# Mutating a nanobody against a Pseudomonadota recombinase

The target, a recombinase from Pseudomonadota (possibly one domain of it): MGGVPPLGYDVDNRLLVINETEAAVVRRIFEEMLTIGSPTQIAAKLTAEGVTTKAWTTQEGQTRSGTRIDKKYLHKLLRNRIYLGELSHKGNWFSGAHSAIIDMAL

The starting nanobody, numbered sequentially along its chain: QVQLVESGGGLVQAGGSLRLSCAASGFTDDIDYAAWYRQAPGKEREWVAAIVTELGITRYADSVKGRFTISRDNAKNTVYLQMNSLKPEDTAVYYCNVNDLSDDDDDDDYWGQGTQVTVSA

Here is the predicted structure of the unmutated complex.
């Protein structure tokens, strides 16, 4: 895994581990999408609260800020089966070793 | 050009069942979100159930939990609401609501014309 891990996860020993602060944001996004149903309202609300995509530090020690969570970002997040504990390989989804953040039944 | 067509409403006795359908057409990609709302005479429109379509995650209003089931077909262009153990208080016009987050930002909120459900005592 050469890139920044998805919002809600960090990398530890080549495995995805839950970042609980970010996971709370991910769970909130799914719950609000299910109950409010307005991606425009959700994006505006997150922006007003200063909630962003993942920030990270490069290997050289430079900090990269997150960006605004917009409708395009929500589209990708809501389709990402990594949150169910799956990993993508060659266009297919498989069970991963990591913990799910979102439970399908709830 | 997006169209949503609800069907399956009607008159049913309490304890009965109905299955509502929402056929979506004109979307360039699969829809991201679908929901059912209802509006009884003299009341505000209320949320009933929703599904995040790709992951299949569902939620229900407390008043319908255990009685109603939201689902979609494998072709991803029709959303259903299976309504069991119907009560007179379920009487309302039922509306389908969908969002397609993959399009341009101007209009992400689509509604059907509604289908009447009447539950007699």
């Amino acid at each position: 895994m050469g890139g920044v891990p998805p919002l809600g996860y960090d990398v530890d020993n080549r495995l995805l581990v839950i970042n609980e602060t970010e996971a709370a944001v991910v769970r909130r996004i799914f719950e609000e999408m299910l109950t409010i149903g307005s991606p425009t309202q959700i994006a505006a609300k997150l922006t007003a609260e200063g909630v962003t995509t993942k920030a990270w530090t490069t290997q050289e020690g430079q900090t990269r800020s997150g960006t605004r969570i917009d409708k395009k970002y929500l589209h990708k997040l809501l389709r990402n089966r990594i949150y169910l504990g799956e990993l993508s390989h060659k266009g297919n989804w498989f069970s991963g070793a990591h913990s799910a953040i979102i439970d399908m039944a709830l | 050009q997006v169209q949503l067509v609800e069907s399956g409403g009607g008159l049913v006795q309490a304890g009965g069942s109905l299955r509502l359908s929402c056929a979506a057409s004109g979307f360039t990609d699969d829809i991201d979100y679908a929901a059912w709302y209802r509006q009884a005479p003299g009341k505000e429109r209320e949320w009933v159930a929703a599904i995040v379509t790709e992951l299949g995650i569902t939620r229900y209003a407390d008043s319908v939990k255990g009685r109603f089931t939201i689902s979609r077909d494998n072709a991803k262009n029709t959303v259903y609401l299976q309504m069991n153990s119907l009560k007179p208080e379920d009487t309302a016009v039922y509306y389908c609501n969908v969002n397609d987050l993959s399009d341009d930002d101007d209009d992400d909120d689509y509604w059907g014309q509604g289908t009447q459900v009447t539950v007699s005592a």

Every structure and outcome here is a computed prediction, not a measurement.

Step 1. The starting design is the first incumbent, the design to beat. D108Q neutralizes an aspartate in the binder's CDR3 loop that rests against target P39 and hydrogen-bonds to T40. Predicted affinity is essentially unchanged, so the incumbent stays. Q108 finds no lasting partner and binder N99 loses its bond to target G37, but binder D107 takes over at T40, while D106 and L101 add contacts. Neighbors appear able to compensate.

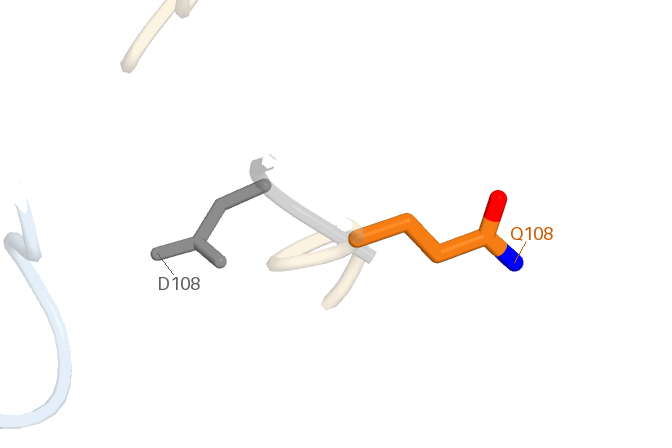
D108Q with the old binder overlaid on the new pose, the old side chain gray and the new one orange; target residues, blue in these close-ups, are too distant to be drawn. These views use one predicted model apiece and draw its polar contacts as dashes; only those that persist from model to model count as bonds in the text.

Step 2. I57Y puts an aromatic ring in CDR2, where the isoleucine lies against target F30 and I102. Predicted affinity decreases, and the mutation is dropped. Y57 keeps both partners and adds target L34, but binder D108 lets go of P39 and T40. The ring may be too bulky for this hydrophobic patch, although the contacts do not establish that.

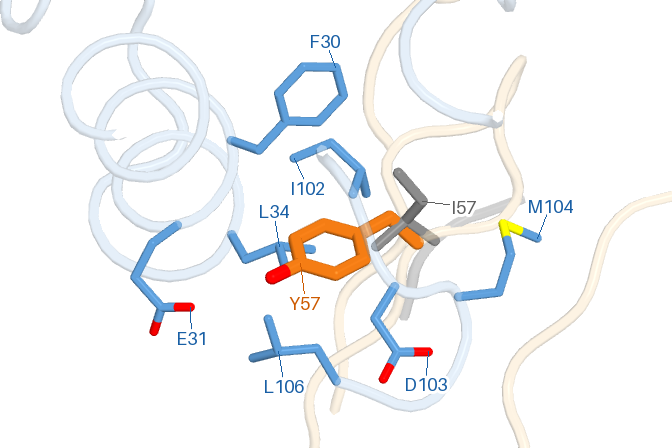
I57Y among target F30, L34, I102 and M104.

Step 3. I51L moves the branch point of a CDR2 side chain that only grazes target L34. Predicted binding holds level, and I51 is retained. The leucine is just as marginal a contact, so the target probably has little chance to distinguish the two isomers.

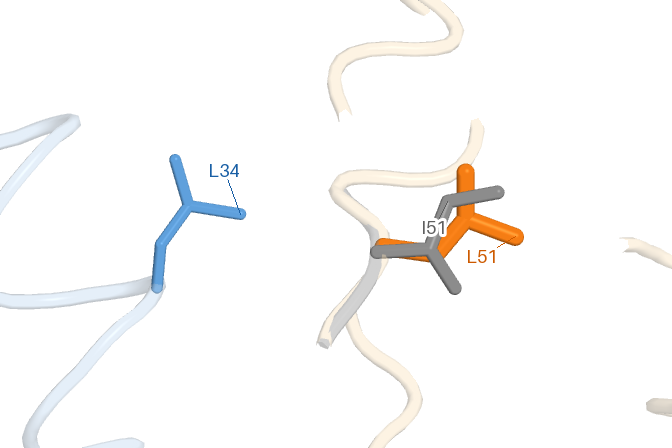
I51L near target L34.

Step 4. L55R introduces a positive charge in CDR2, at a leucine nestled among target F30, R79, R81 and L84. Predicted affinity falls sharply, leaving the incumbent in place. No reliable bound arrangement emerges. The leucine can pack against both hydrophobic residues and the carbon stems of the target's arginines, whereas another arginine would likely be repelled by their charges.

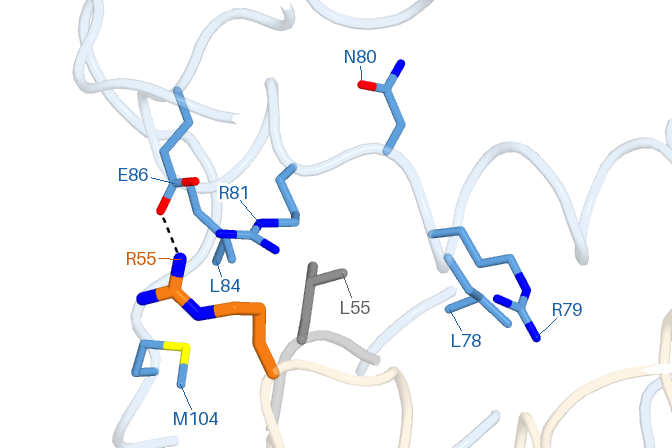
L55R with target L78, R79, R81 and L84.

Step 5. D104Y replaces a CDR3 aspartate that has no persistent contact with the target. The change is computed to be neutral and is not kept. Y104 does lean against target K72, but a contact with a flexible lysine, probably at the rim of the interface, seems to be worth little.

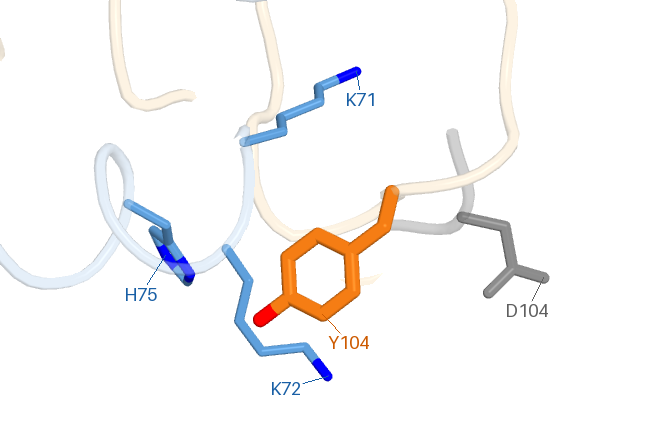
D104Y beside target K71, K72 and H75.

Step 6. Y33N shrinks a CDR1 tyrosine that covers target M33, L34 and G37. This is predicted to diminish binding severely, so Y33 stays. The variant cannot be placed on the target with confidence. A short, polar asparagine presumably cannot replace the broad ring that shields this largely nonpolar surface from water.

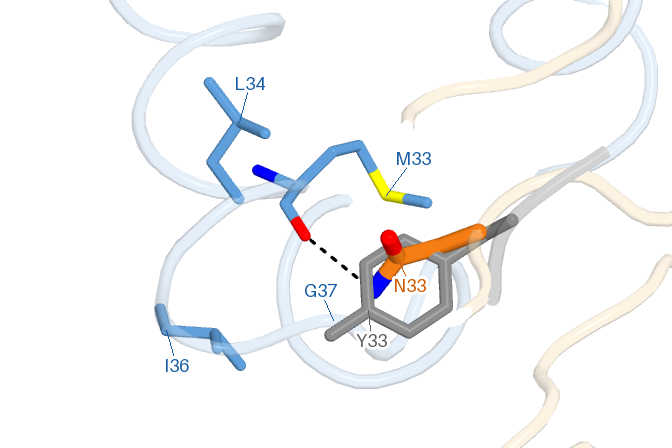
Y33N with target M33, L34, I36 and G37.

Step 7. L55F/S102D changes two loops at once. In CDR2, L55 contacts target F30, R79, R81 and L84; in CDR3, S102 touches target H75. The pair is expected to hurt and is discarded. F55 extends its reach to target N80, Y83 and I102, while D102 leaves H75. Binder Y33 also loses target L34, and binder V52 loses L78. A larger ring might disturb its neighbors' packing, but either mutation could be responsible.

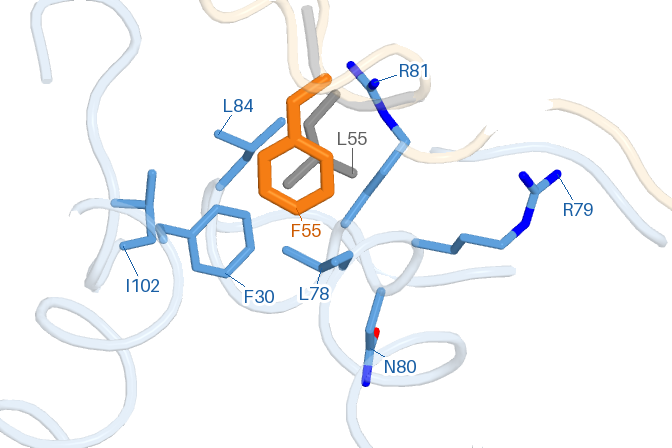
L55F among target F30, R79, N80, R81, L84 and I102.

Step 8. D30Y/R59L alters CDR1 and CDR2. The backbone of binder D30 hydrogen-bonds to target R79. Binder R59 forms a salt bridge with target E31, lies against L34 and L106, and hydrogen-bonds to the L106 backbone. Predicted affinity falls steeply, and neither mutation is adopted. There is no trustworthy model of the complex. Leucine cannot supply the arginine's polar interactions, which makes it a plausible cause, though D30Y may contribute.

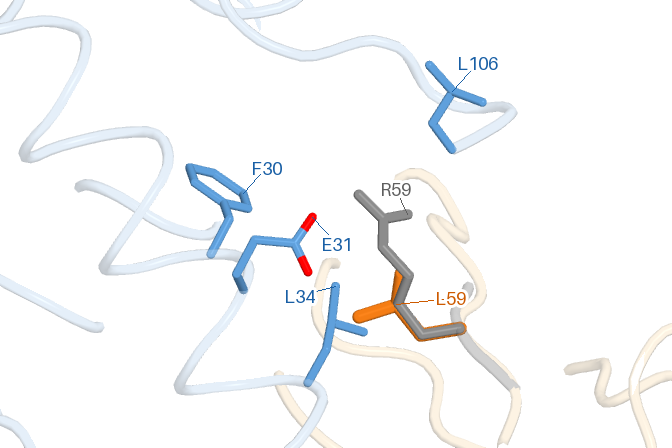
R59L, overlaid on the earlier design's pose, with target F30, E31, L34 and L106.

Step 9. D32Y removes a CDR1 aspartate that sits against target H75, hydrogen-bonds to it and forms a salt bridge with R79. The mutation is computed to be unfavorable, and the incumbent stands. Y32 contacts target M33 instead. Binder T58 gains backbone bonds to target M104 and L106, but V52 loses target L78, and both N99 and L101 lose P39. The lost polar bonds or the ring's bulk could be to blame.

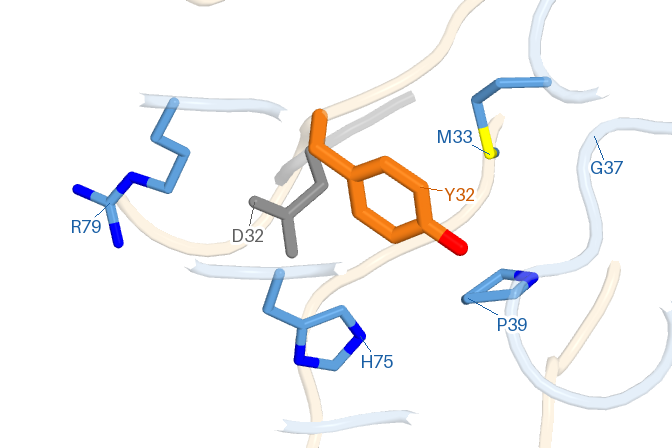
D32Y with target M33, P39, H75 and R79.

Step 10. D32I tries a smaller hydrophobic residue in place of the same aspartate, the partner of target H75 and R79. Predicted affinity barely moves, and D32 is retained. I32 only brushes target M33, H75 and L78, and binder E54 loses its own salt bridge to R79. These charge pairs therefore look dispensable, which suggests that the tyrosine's problem in step 9 is mainly size or shape.

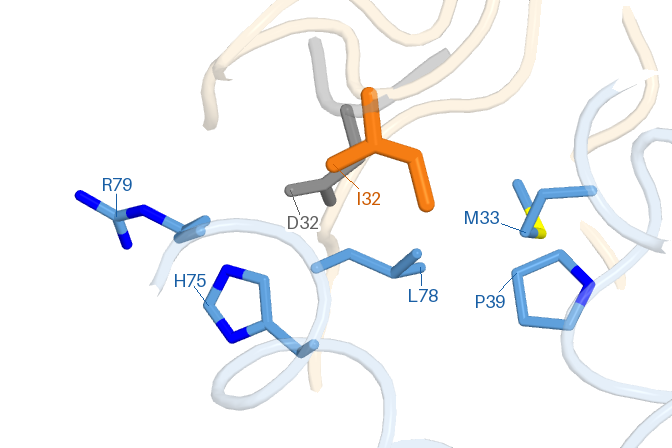
D32I near target M33, H75, L78 and R79.

Step 11. D30E/R59I lengthens the binder aspartate whose backbone bonds to target R79, and replaces the arginine that engages target E31, L34 and L106. Predicted affinity decreases drastically, so the pair is set aside. No dependable binding geometry is found. Because D30E is conservative and keeps the charge, suspicion falls on R59I, but this step does not isolate it.

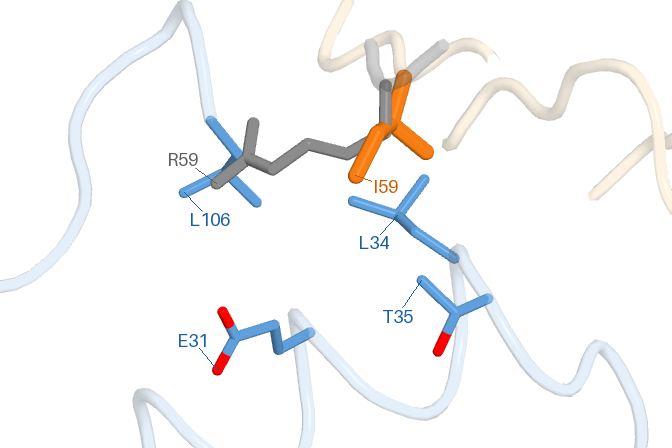
R59I with target E31, L34, T35 and L106.

Step 12. T58S removes a methyl group from a CDR2 residue in only glancing contact with target L34 and M104. Predicted binding is about the same, and the incumbent remains. S58 still skims L34, while binder D108 slips off target P39. The methyl group apparently contributes little.

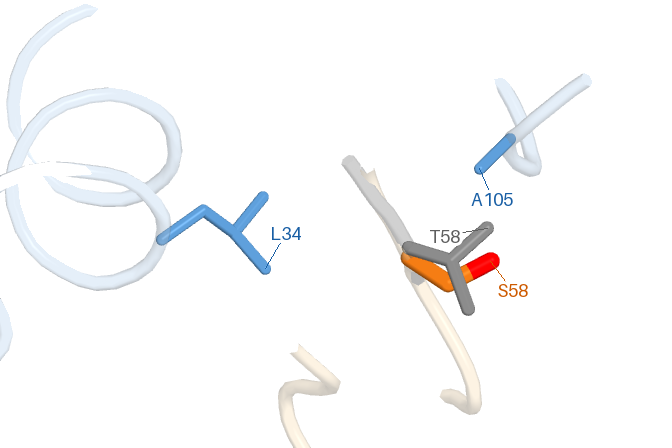
T58S near target L34 and A105.

Step 13. L55P/L101I replaces two binder leucines: L55, against target F30, R79, R81 and L84, and L101 in CDR3, against target P39, L74 and H75. The combination is predicted to diminish binding and is not carried forward. P55 retains only R81 and L84, and I101 only H75. Binder E54 also loses its backbone bond to target R81. Thinner packing at both sites is a likely cause, though their shares cannot be separated.

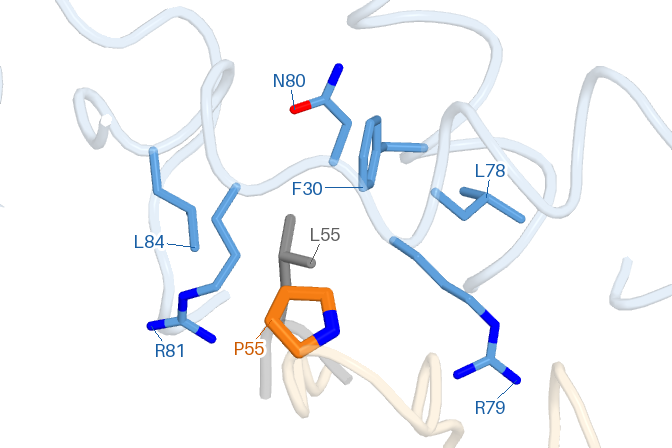
L55P with target F30, R79, R81 and L84.

Step 14. E54I/I57V makes two changes in CDR2. Binder E54 lies along target R79, forms a salt bridge with it and bonds through its backbone to R81; I57 contacts target F30 and I102. Predicted affinity rises, and the double mutant becomes the incumbent. I54 keeps the packing on R79 without either polar bond. V57 holds both partners and adds target M104, while binder L55 gains L78 and D108 loses P39 and T40. Better hydrophobic seating of the loop may outweigh the lost bonds, but neither mutation can be credited alone.

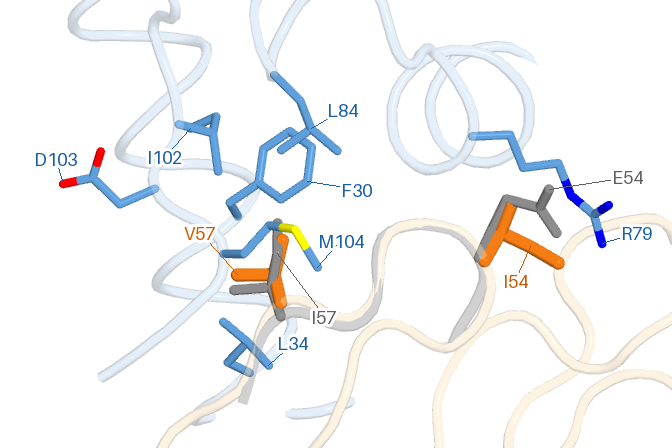
E54I/I57V with target F30, R79, L84, I102 and M104.

Step 15. A50F/D105V is made on the new incumbent. Binder A50, in CDR2, sits against target L34, and the backbone of D105, in CDR3, hydrogen-bonds to target K71. The pair is computed to be strongly unfavorable and is dropped. The variant has no convincing position on the target. If alanine already fills the space beside L34, a phenyl ring would crowd it, although an effect of D105V cannot be excluded.

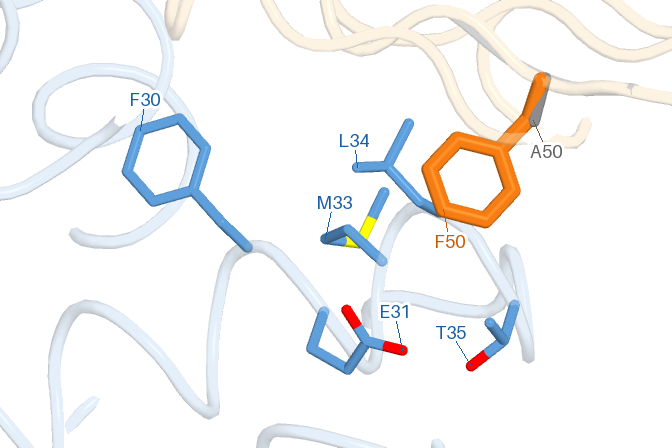
A50F, overlaid on the earlier design's pose, with target F30, E31, M33, L34 and T35.

Step 16. R59F changes the binder's arginine alone. In the incumbent, it forms a salt bridge with target E31 and rests against L34 and T35. Predicted affinity decreases dramatically, so R59 stays. As in steps 8 and 11, no credible complex emerges, and this time there is no second mutation to blame. Leucine, isoleucine and phenylalanine all lack a positive charge, so the pairing with E31 is probably a large part of what arginine provides.

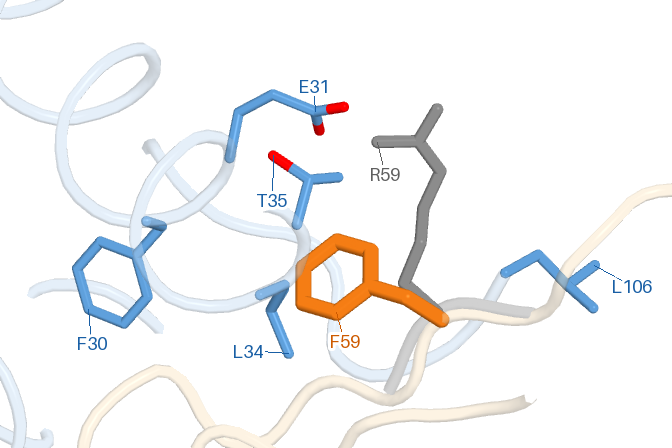
R59F, overlaid on the earlier design's pose, with target E31, L34, T35 and L106.

Step 17. V52I adds one carbon to a CDR2 valine surrounded by target F30, L34 and L78. This is predicted to boost binding, and the mutation joins the incumbent. I52 keeps all those partners and reaches target M33, while binder Y33 gains a hydrogen bond to the backbone of target L34. The extra carbon likely fills spare room in the hydrophobic patch while preserving valine's branched shape.

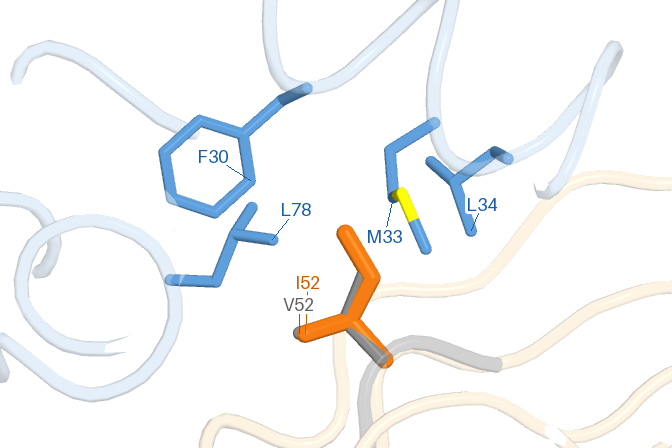
V52I among target F30, M33, L34 and L78.

The best design overall carries V52I/E54I/I57V. Its predicted affinity is far higher than that of the start, and its interface is modelled with moderate confidence.

Final sequence: QVQLVESGGGLVQAGGSLRLSCAASGFTDDIDYAAWYRQAPGKEREWVAAIITILGVTRYADSVKGRFTISRDNAKNTVYLQMNSLKPEDTAVYYCNVNDLSDDDDDDDYWGQGTQVTVSA

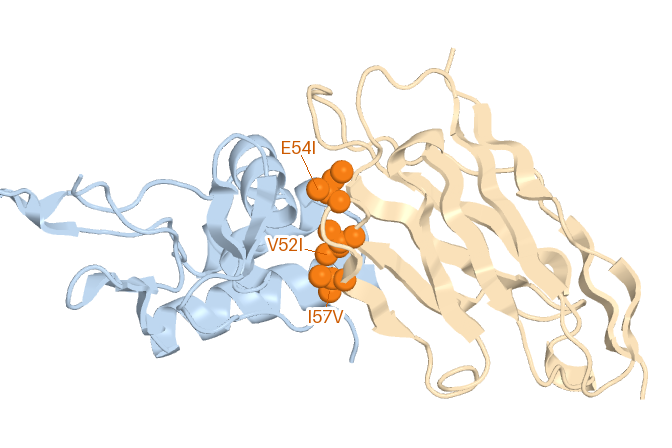
The final complex, with the target pale blue, the binder pale orange and the side chains that differ from the start as orange spheres.

Against this target, the predictions favor closely fitted hydrophobic side chains over the surface formed by target F30, M33, L34 and L78. On the binder, that means a broad ring such as tyrosine at 33, isoleucine at 52 and leucine at 55, with isoleucine at 54 and valine at 57 supported as a pair. They also favor arginine at binder position 59, opposite target E31. Binder A50 and L101 are sensible to keep, though the evidence comes only from double mutants. Framework W47, which bonds to the backbone of target L34, is untested.

The predictions argue against a positive charge at binder position 55, a small polar residue at 33, hydrophobic replacements at 59 and tyrosine at 32 or 57. The changes tried at 51, 58, 104 and 108 make little computed difference. Extra contacts do not guarantee a predicted gain, and salt bridges differ in value: those to target R79 appear expendable, whereas the one to target E31 looks worth preserving.